The target is a Slam-dependent surface lipoprotein from Pasteurellaceae.

Target sequence: MAKKPADTWQDDERLHTCCGKYTDVRFGLKESSGPSEKDYFFYNGNPTPNMPTSGTAHYTGHSFIDFDDEVYPEVQTKLNVKKWEDDYIKGTATFDVDFASKKLSGTLHEARIEPISVRATINGNSFNGSATSKDFNTTAELEGKFYGENAKELGGLFFDNKNSWGGTFGASK

Starting minibinder sequence: MSDLEIVKELFKDNKEAREALATAAPSQKFRDKDGSLLLFRNKELNVLIIYDIEEEELYIIKF

Here is the predicted structure of the unmutated complex.
Amino acid sequence: MAKKPADTWQDDERLHTCCGKYTDVRFGLKESSGPSEKDYFFYNGNPTPNMPTSGTAHYTGHSFIDFDDEVYPEVQTKLNVKKWEDDYIKGTATFDVDFASKKLSGTLHEARIEPISVRATINGNSFNGSATSKDFNTTAELEGKFYGENAKELGGLFFDNKNSWGGTFGASK
Amino acid sequence: MSDLEIVKELFKDNKEAREALATAAPSQKFRDKDGSLLLFRNKELNVLIIYDIEEEELYIIKF
């Protein structure tokens, strides 16, 4: 059922979506209760038709981070949540983009975990790169896209090749 | 048969889903090797459609 978008994370059972703050991107997480029990991050929207070719921009936004607590029990301990509480990590995001050099860098932040550093290279209206953090032992692969005119917004996701940690993000300038 | 045509057939008797899917286009999918989320974009209605293959659930998200 279509709903008027909220200005922050909207939870509809196991679908977590952000959000009406952004006019051209939606991103989030779908949790599965089926046999796989796998979570799926997504990002989608109205891709930027004509990318800037010079200048820089600073973006701020939202992040959602998840990890396998059996692989990272020490990180789970830092969350300091009861077993019956939701352990969702809904944080912030910042990015700096140089359209001439086609480089994106950024940080995903939430108070209970070490920051996640992101770096990517821009190709067309998309970007690919990596995410790292002192809390996690592997490098996650990162992908995303710019949305709206003049690259007004961006969104993406990351996860490591073992599916042990990852997340999604979205931001606007 | 494309993923979009399959999902259209699955929801042909659900009015809201049928109307959202009628002019939708494939957009993206996010899955492991077996596929789990299909995304369709209806620009005319300005919605994102998410179909979870495993849960057999369809969501319509307004922009």

Every structure and binding outcome described here is computed rather than measured.

Binder L39 rests against target N44, and I50 against target F42. Judge the L39D/I50L variant: does binding drop? Yes, it is predicted to drop. D39 hydrogen-bonds to target N44, and L50 still meets target F42. Placing a charge near that aromatic ring may be costly, though neither mutation is tested alone.

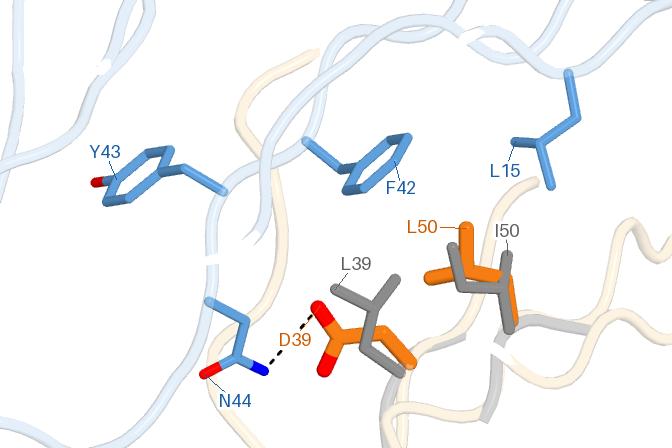
L39D and I50L near target F42 and N44, with old side chains gray, new ones orange and target residues blue. The close-ups each come from a single predicted structure, whose polar contacts are dashed; only those that persist from model to model count as bonds in the text.

Should you prioritize L48W/I60W, which enlarges binder residues touching target N44 and A2? No, deprioritize it; predicted binding falls. The complex cannot be modelled reliably, so crowding by the tryptophans is only a guess.

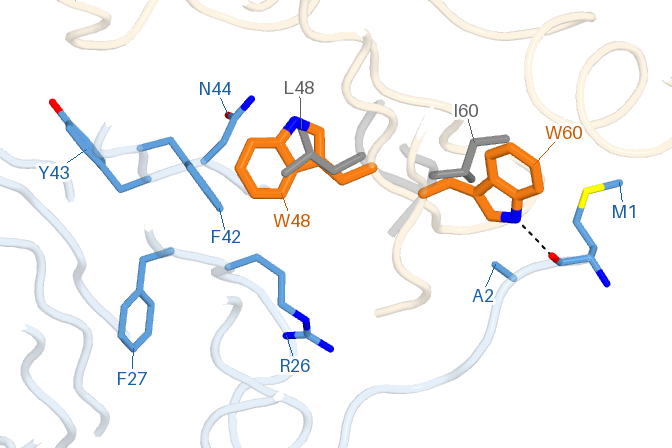
L48W and I60W near target A2, F42 and N44.

Binder L48 and I60 touch target N44 and A2, while E54 hydrogen-bonds to target S32 and S36. Is L48H/E54M/I60F bad news? Yes, predicted binding suffers badly. No dependable pose emerges to show which mutation is responsible.

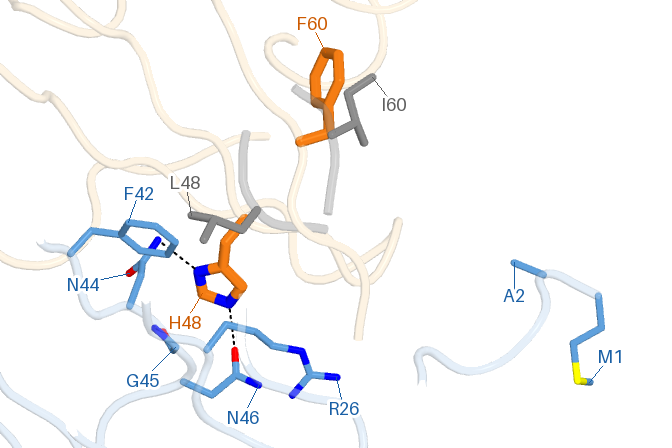
L48H and I60F near target A2, F42 and N44.

Suppose S27L/D52W replaces the binder's serine hydrogen-bonded to target N44 and its aspartate salt-bridged to target K30. Is that an upgrade? No, a predicted downgrade. The binder's placement is uncertain, but neither new side chain could reproduce the original polar interaction.

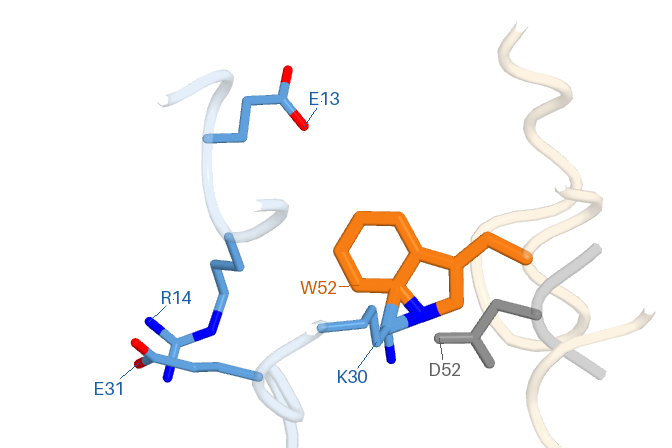
D52W near target R14 and K30.

Binder Q28 hydrogen-bonds to target N44, while binder K29 has no steady partner. Would Q28P/K29P hurt the binder's grip? No, it is predicted to improve it greatly, and this becomes the parent sequence. P28 only grazes the target, but P29 lies against target Y43, and binder S27 and P29 make backbone hydrogen bonds to target N44. Proline restricts backbone motion, so the pair may hold this loop in a shape suited to binding.

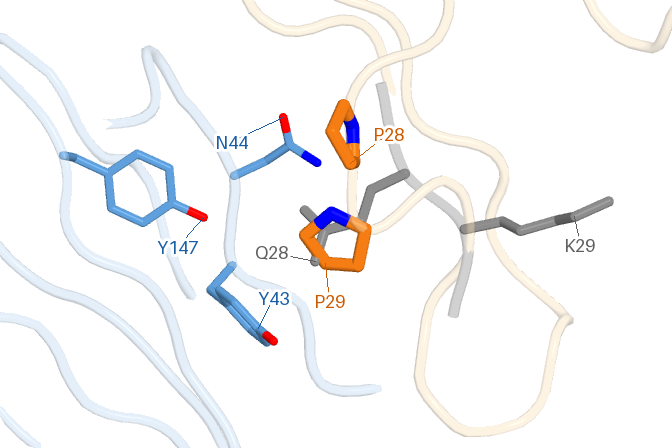
Q28P and K29P near target Y43, N44 and Y147, with the old binder overlaid on the new pose.

Binder P29 now engages target Y43 and N44, and E55 hydrogen-bonds to target S33. Evaluate P29G/E55D: better, worse or equivalent? A far worse binder, by prediction. D55 gains salt bridges to target R14 and K30, but G29 scarcely reaches target N44. Flexible glycine probably loosens the loop enough to outweigh those gains.

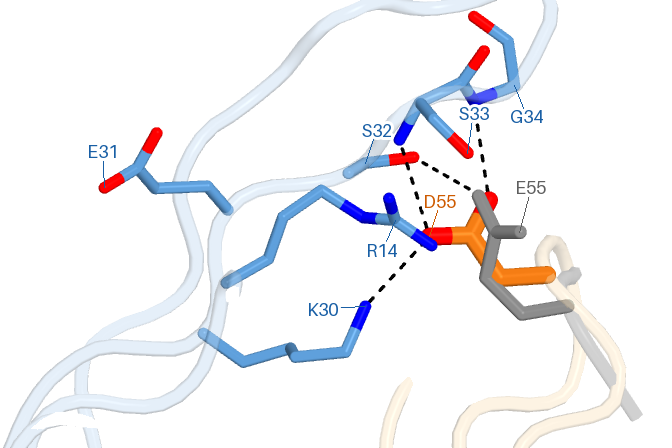
E55D near target R14, K30 and S33.

Binder R41 hydrogen-bonds to target N46, and E55 to target S33. Judge R41K/E55D: does binding drop? No, it is predicted to climb, and both mutations join the parent sequence. K41 keeps the hydrogen bond and adds contact with target G45, while D55 pairs with target R14 and K30. The shorter acid may suit this basic patch, though the credit cannot be divided. Its presence here also points to P29G as the previous variant's problem.

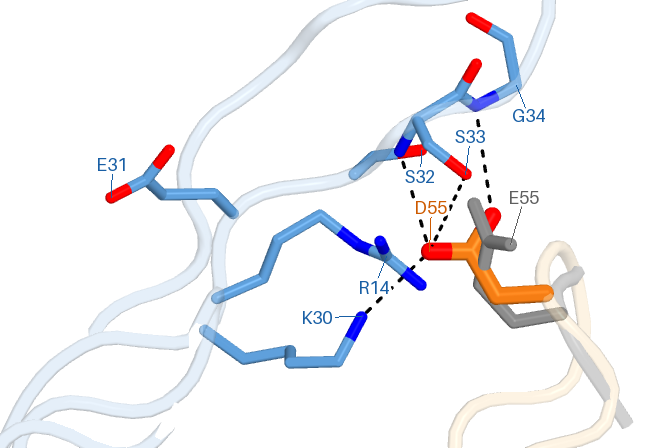
E55D beside target R14, K30, S32 and S33.

Binder S27 bonds to target N44 through both side chain and backbone, and I50 contacts target F42. Does S27A/I50L deserve priority? No, predicted binding falls. A27 keeps only the backbone bond, while L50 still touches target F42. The missing hydroxyl is a plausible cause, but leucine's different shape may contribute.

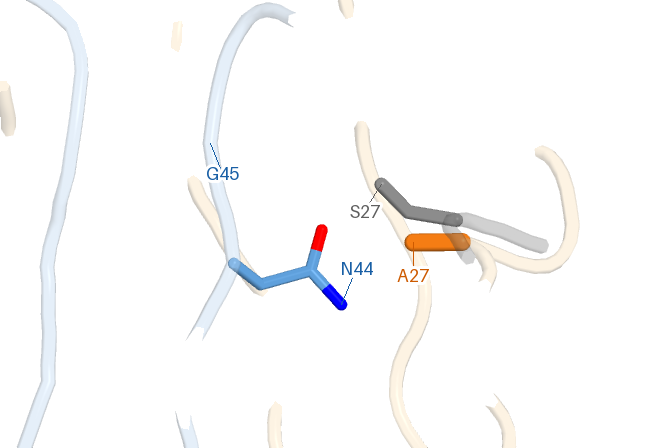
S27A near target N44 and G45.

Binder L37 nestles among target K30, Y40 and F42, and binder K41 meets target G45 and N46. Is L37S/K41R bad news? Yes, modelled binding suffers severely. S37 merely brushes target K30, while R41 retains the bond to target N46. Since earlier parent sequences carry arginine here, losing leucine's nonpolar bulk seems the larger problem.

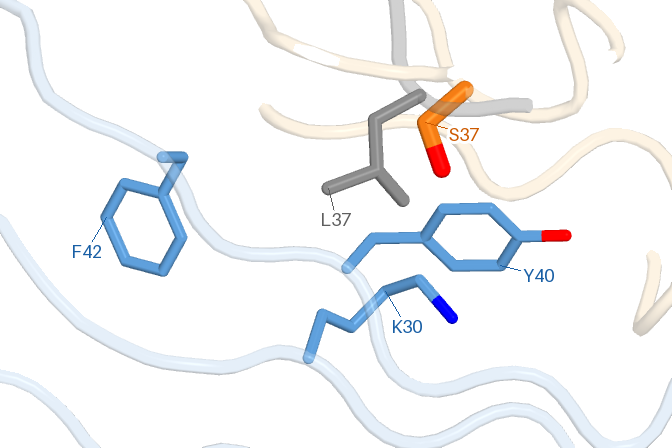
L37S near target K30, Y40 and F42.

Binder P29 meets target Y43 and N44, and D55 pairs with target R14 and K30. Would swapping in P29K/D55N be an upgrade? No, a steep predicted downgrade. K29 finds no lasting partner, and neutral N55 keeps hydrogen bonds to target S33 and G34 but loses both salt bridges. A looser loop and the missing charge may both matter.

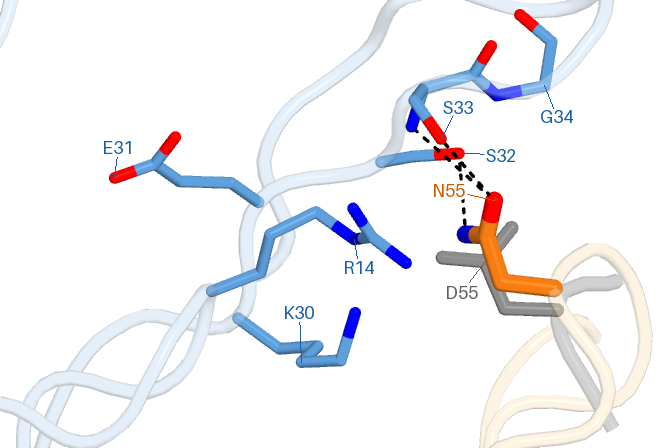
D55N near target R14, K30, S33 and G34.

Binder L39 lightly touches target F42 and N44, while F63 rests on target D24, V25, R26 and G45. Would L39P/F63M hurt the grip? Yes, it is expected to weaken it sharply. P39 only skims target N44, and M63 loses target G45. Proline may distort the binder's first strand, and methionine lacks the ring's broad face.

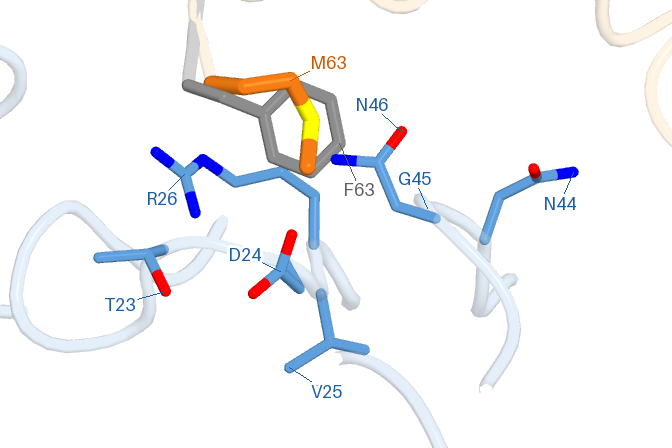
F63M near target D24, V25, R26 and G45.

Binder E16 has no steady contact, D34 salt-bridges to target K38, and both D34 and S36 touch target Y40, the serine with a hydrogen bond. Evaluate E16M/D34L/S36V: better, worse or equivalent? A better binder by prediction, and the new parent sequence. L34 and V36 lie against target Y40, while M16 stays unengaged. Binder K33 gains a salt bridge to target E143, and D55 loses its bridge to target R14. Nonpolar cover for the tyrosine ring may repay the lost polar contacts, though no mutation is isolated.

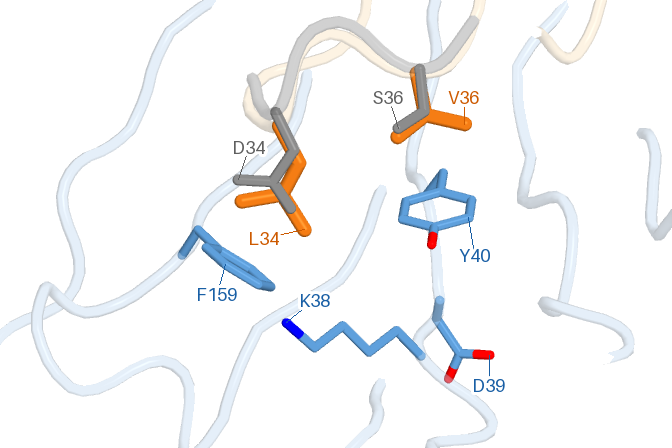
D34L and S36V near target K38 and Y40.

Binder K33 pairs with target E141 and E143, V36 touches target Y40, and E54 hydrogen-bonds to target S32 and Y40. Judge K33E/V36I/E54T: does binding drop? Yes, it is predicted to plunge. I36 still meets the tyrosine, but E33 disengages and T54 hardly reaches target S32. Reversing a charge beside two target acids and shortening residue 54 are both plausible causes.

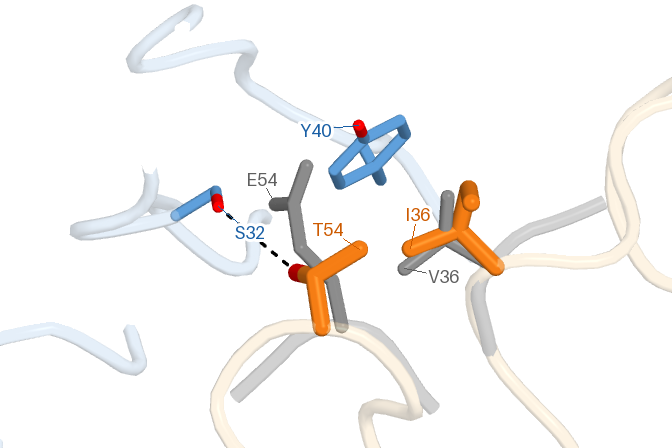
E54T and V36I near target S32 and Y40.

Binder L39 and I50 contact target F42, while E54 bonds to target S32 and Y40. Should you prioritize L39E/I50F/E54D? No; computed binding falls a long way. E39 turns to target N44, F50 stays on target F42, and D54 keeps both partners, but binder P29 loses its backbone bond. Extra charge and bulk around the target's ring may unsettle the fit.

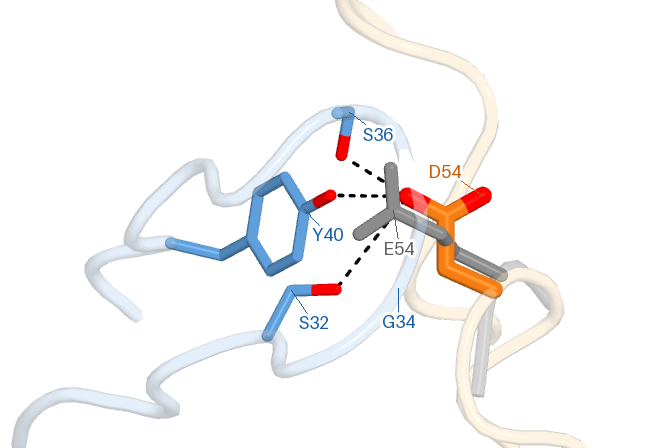
E54D near target S32, S36 and Y40.

Binder L37 sits against target K30, Y40 and F42, and binder L39 shares that last partner. Is L37F/L39I bad news? Yes, predicted binding suffers heavily. F37 keeps all three contacts, I39 shifts to target N44, and binder P28 loses its hold on target N44 and K145. Shape apparently matters here as well as nonpolar character.

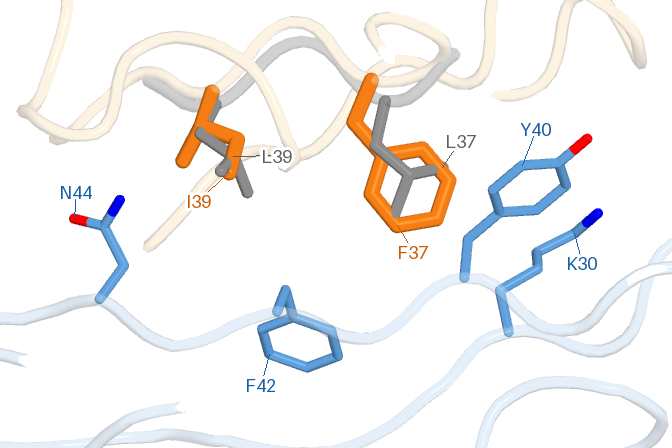
L37F and L39I near target K30, Y40, F42 and N44.

Binder N46 hydrogen-bonds to the target's own N46, and L48 lies on target F42 and N44. Suppose someone swaps in N46D/L48I: an upgrade? No, a large modelled downgrade. D46 loses the hydrogen bond, and I48 trades target F42 for R26. Binder S27 and P28 also lose backbone bonds to target N44, suggesting that the disturbance spreads to the proline loop.

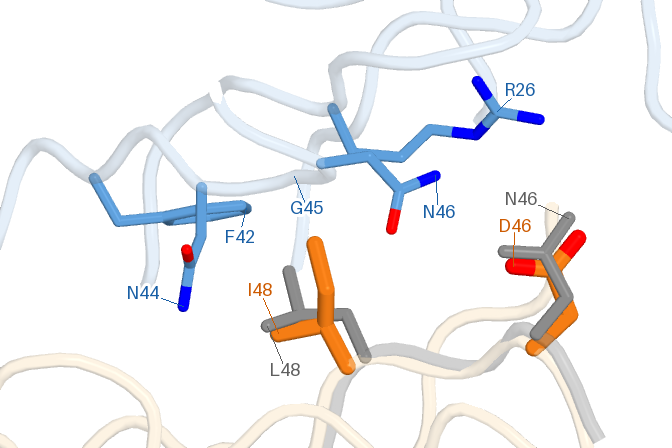
L48I and N46D near target R26, F42, N44 and N46.

Binder E54 bonds to target S32 and Y40, while I61 fits among target T17, R26 and F42. Would E54N/I61V hurt the grip? Yes, it is predicted to weaken it greatly. The shorter side chains may fall short of their partners, but the pose is too uncertain to tell.

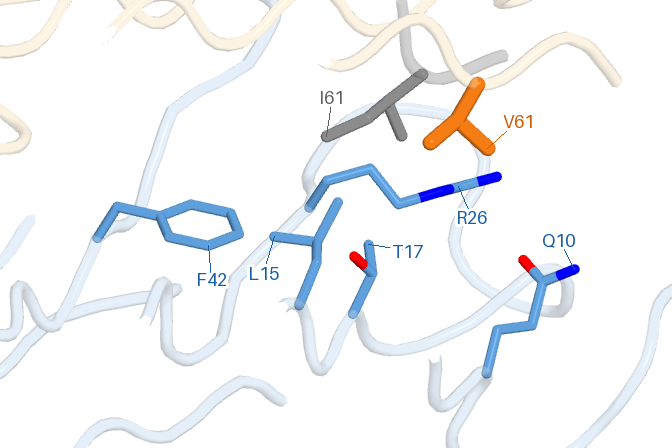
I61V near target T17, R26 and F42.

Binder S27 and P29 both hydrogen-bond to target N44, and the proline touches target Y43. Evaluate S27K/P29L: better, worse or equivalent? Far worse, as computed. K27 has no stable contact, and L29 just brushes target N44 and G45. The loop's hydrogen bonds probably depend on its original shape, though either mutation could disrupt it.

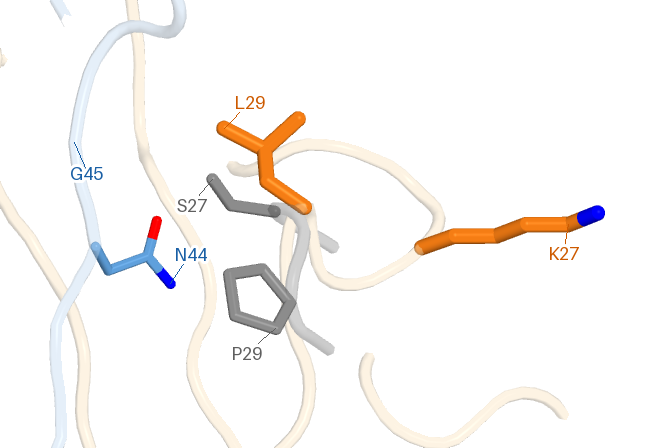
P29L and S27K near target N44 and G45, with the old binder overlaid on the new pose.

Binder E54 bonds to target S32 and Y40, E57 pairs with target R14 and K30, and K62 makes a backbone bond to target R26. Judge E54L/E57S/K62E: does binding drop? Yes, predicted binding drops steeply. L54 makes only glancing contacts, S57 offers just a hydrogen bond to target K30, and E62 keeps its backbone bond while touching target A2 and K3. Removing two acids near the basic patch is the likeliest cost.

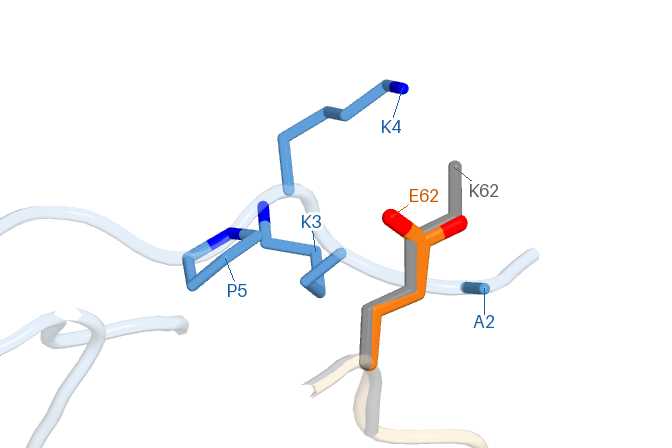
K62E near target A2 and K3.

The best design carries E16M, Q28P, K29P, D34L, S36V, R41K and E55D, and is predicted to bind far better than the start, with a confidently modelled interface.

Final sequence: MSDLEIVKELFKDNKMAREALATAAPSPPFRDKLGVLLLFKNKELNVLIIYDIEDEELYIIKF

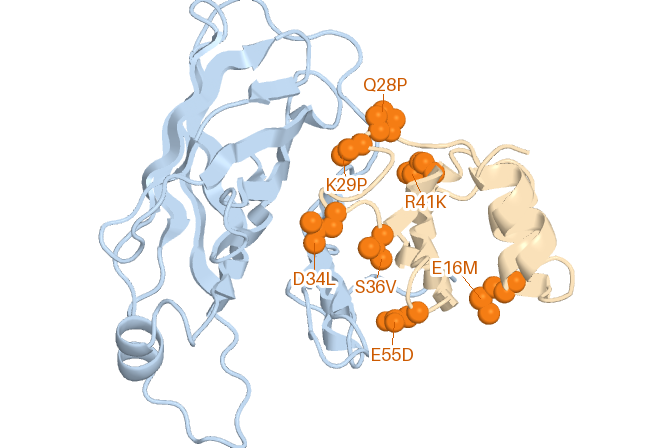
The final complex, with the target pale blue, the binder pale orange and side chains that differ from the start as orange spheres.

The predictions favor a stiff binder loop, with S27, P28 and P29 hydrogen-bonding to target N44. They favor aliphatic side chains over target Y40 and F42, supplied by binder L34, V36, L37, L39, L48, I50 and I61, with the ring of binder F63 against target D24 to R26. Acids at binder positions 52, 54, 55 and 57 suit target R14, K30 and the neighboring serines. Binder K33 complements target E141 and E143, while binder K41 and N46 hydrogen-bond to target N46.

Because mutations always come in groups, lessons about single positions are inferences. Still, the predictions argue against replacing binder P29, removing those acids, reversing the charge at position 33, or putting polar residues, proline or large rings into the aliphatic strand positions. Even swaps between leucine and isoleucine there appear only in variants predicted to bind worse.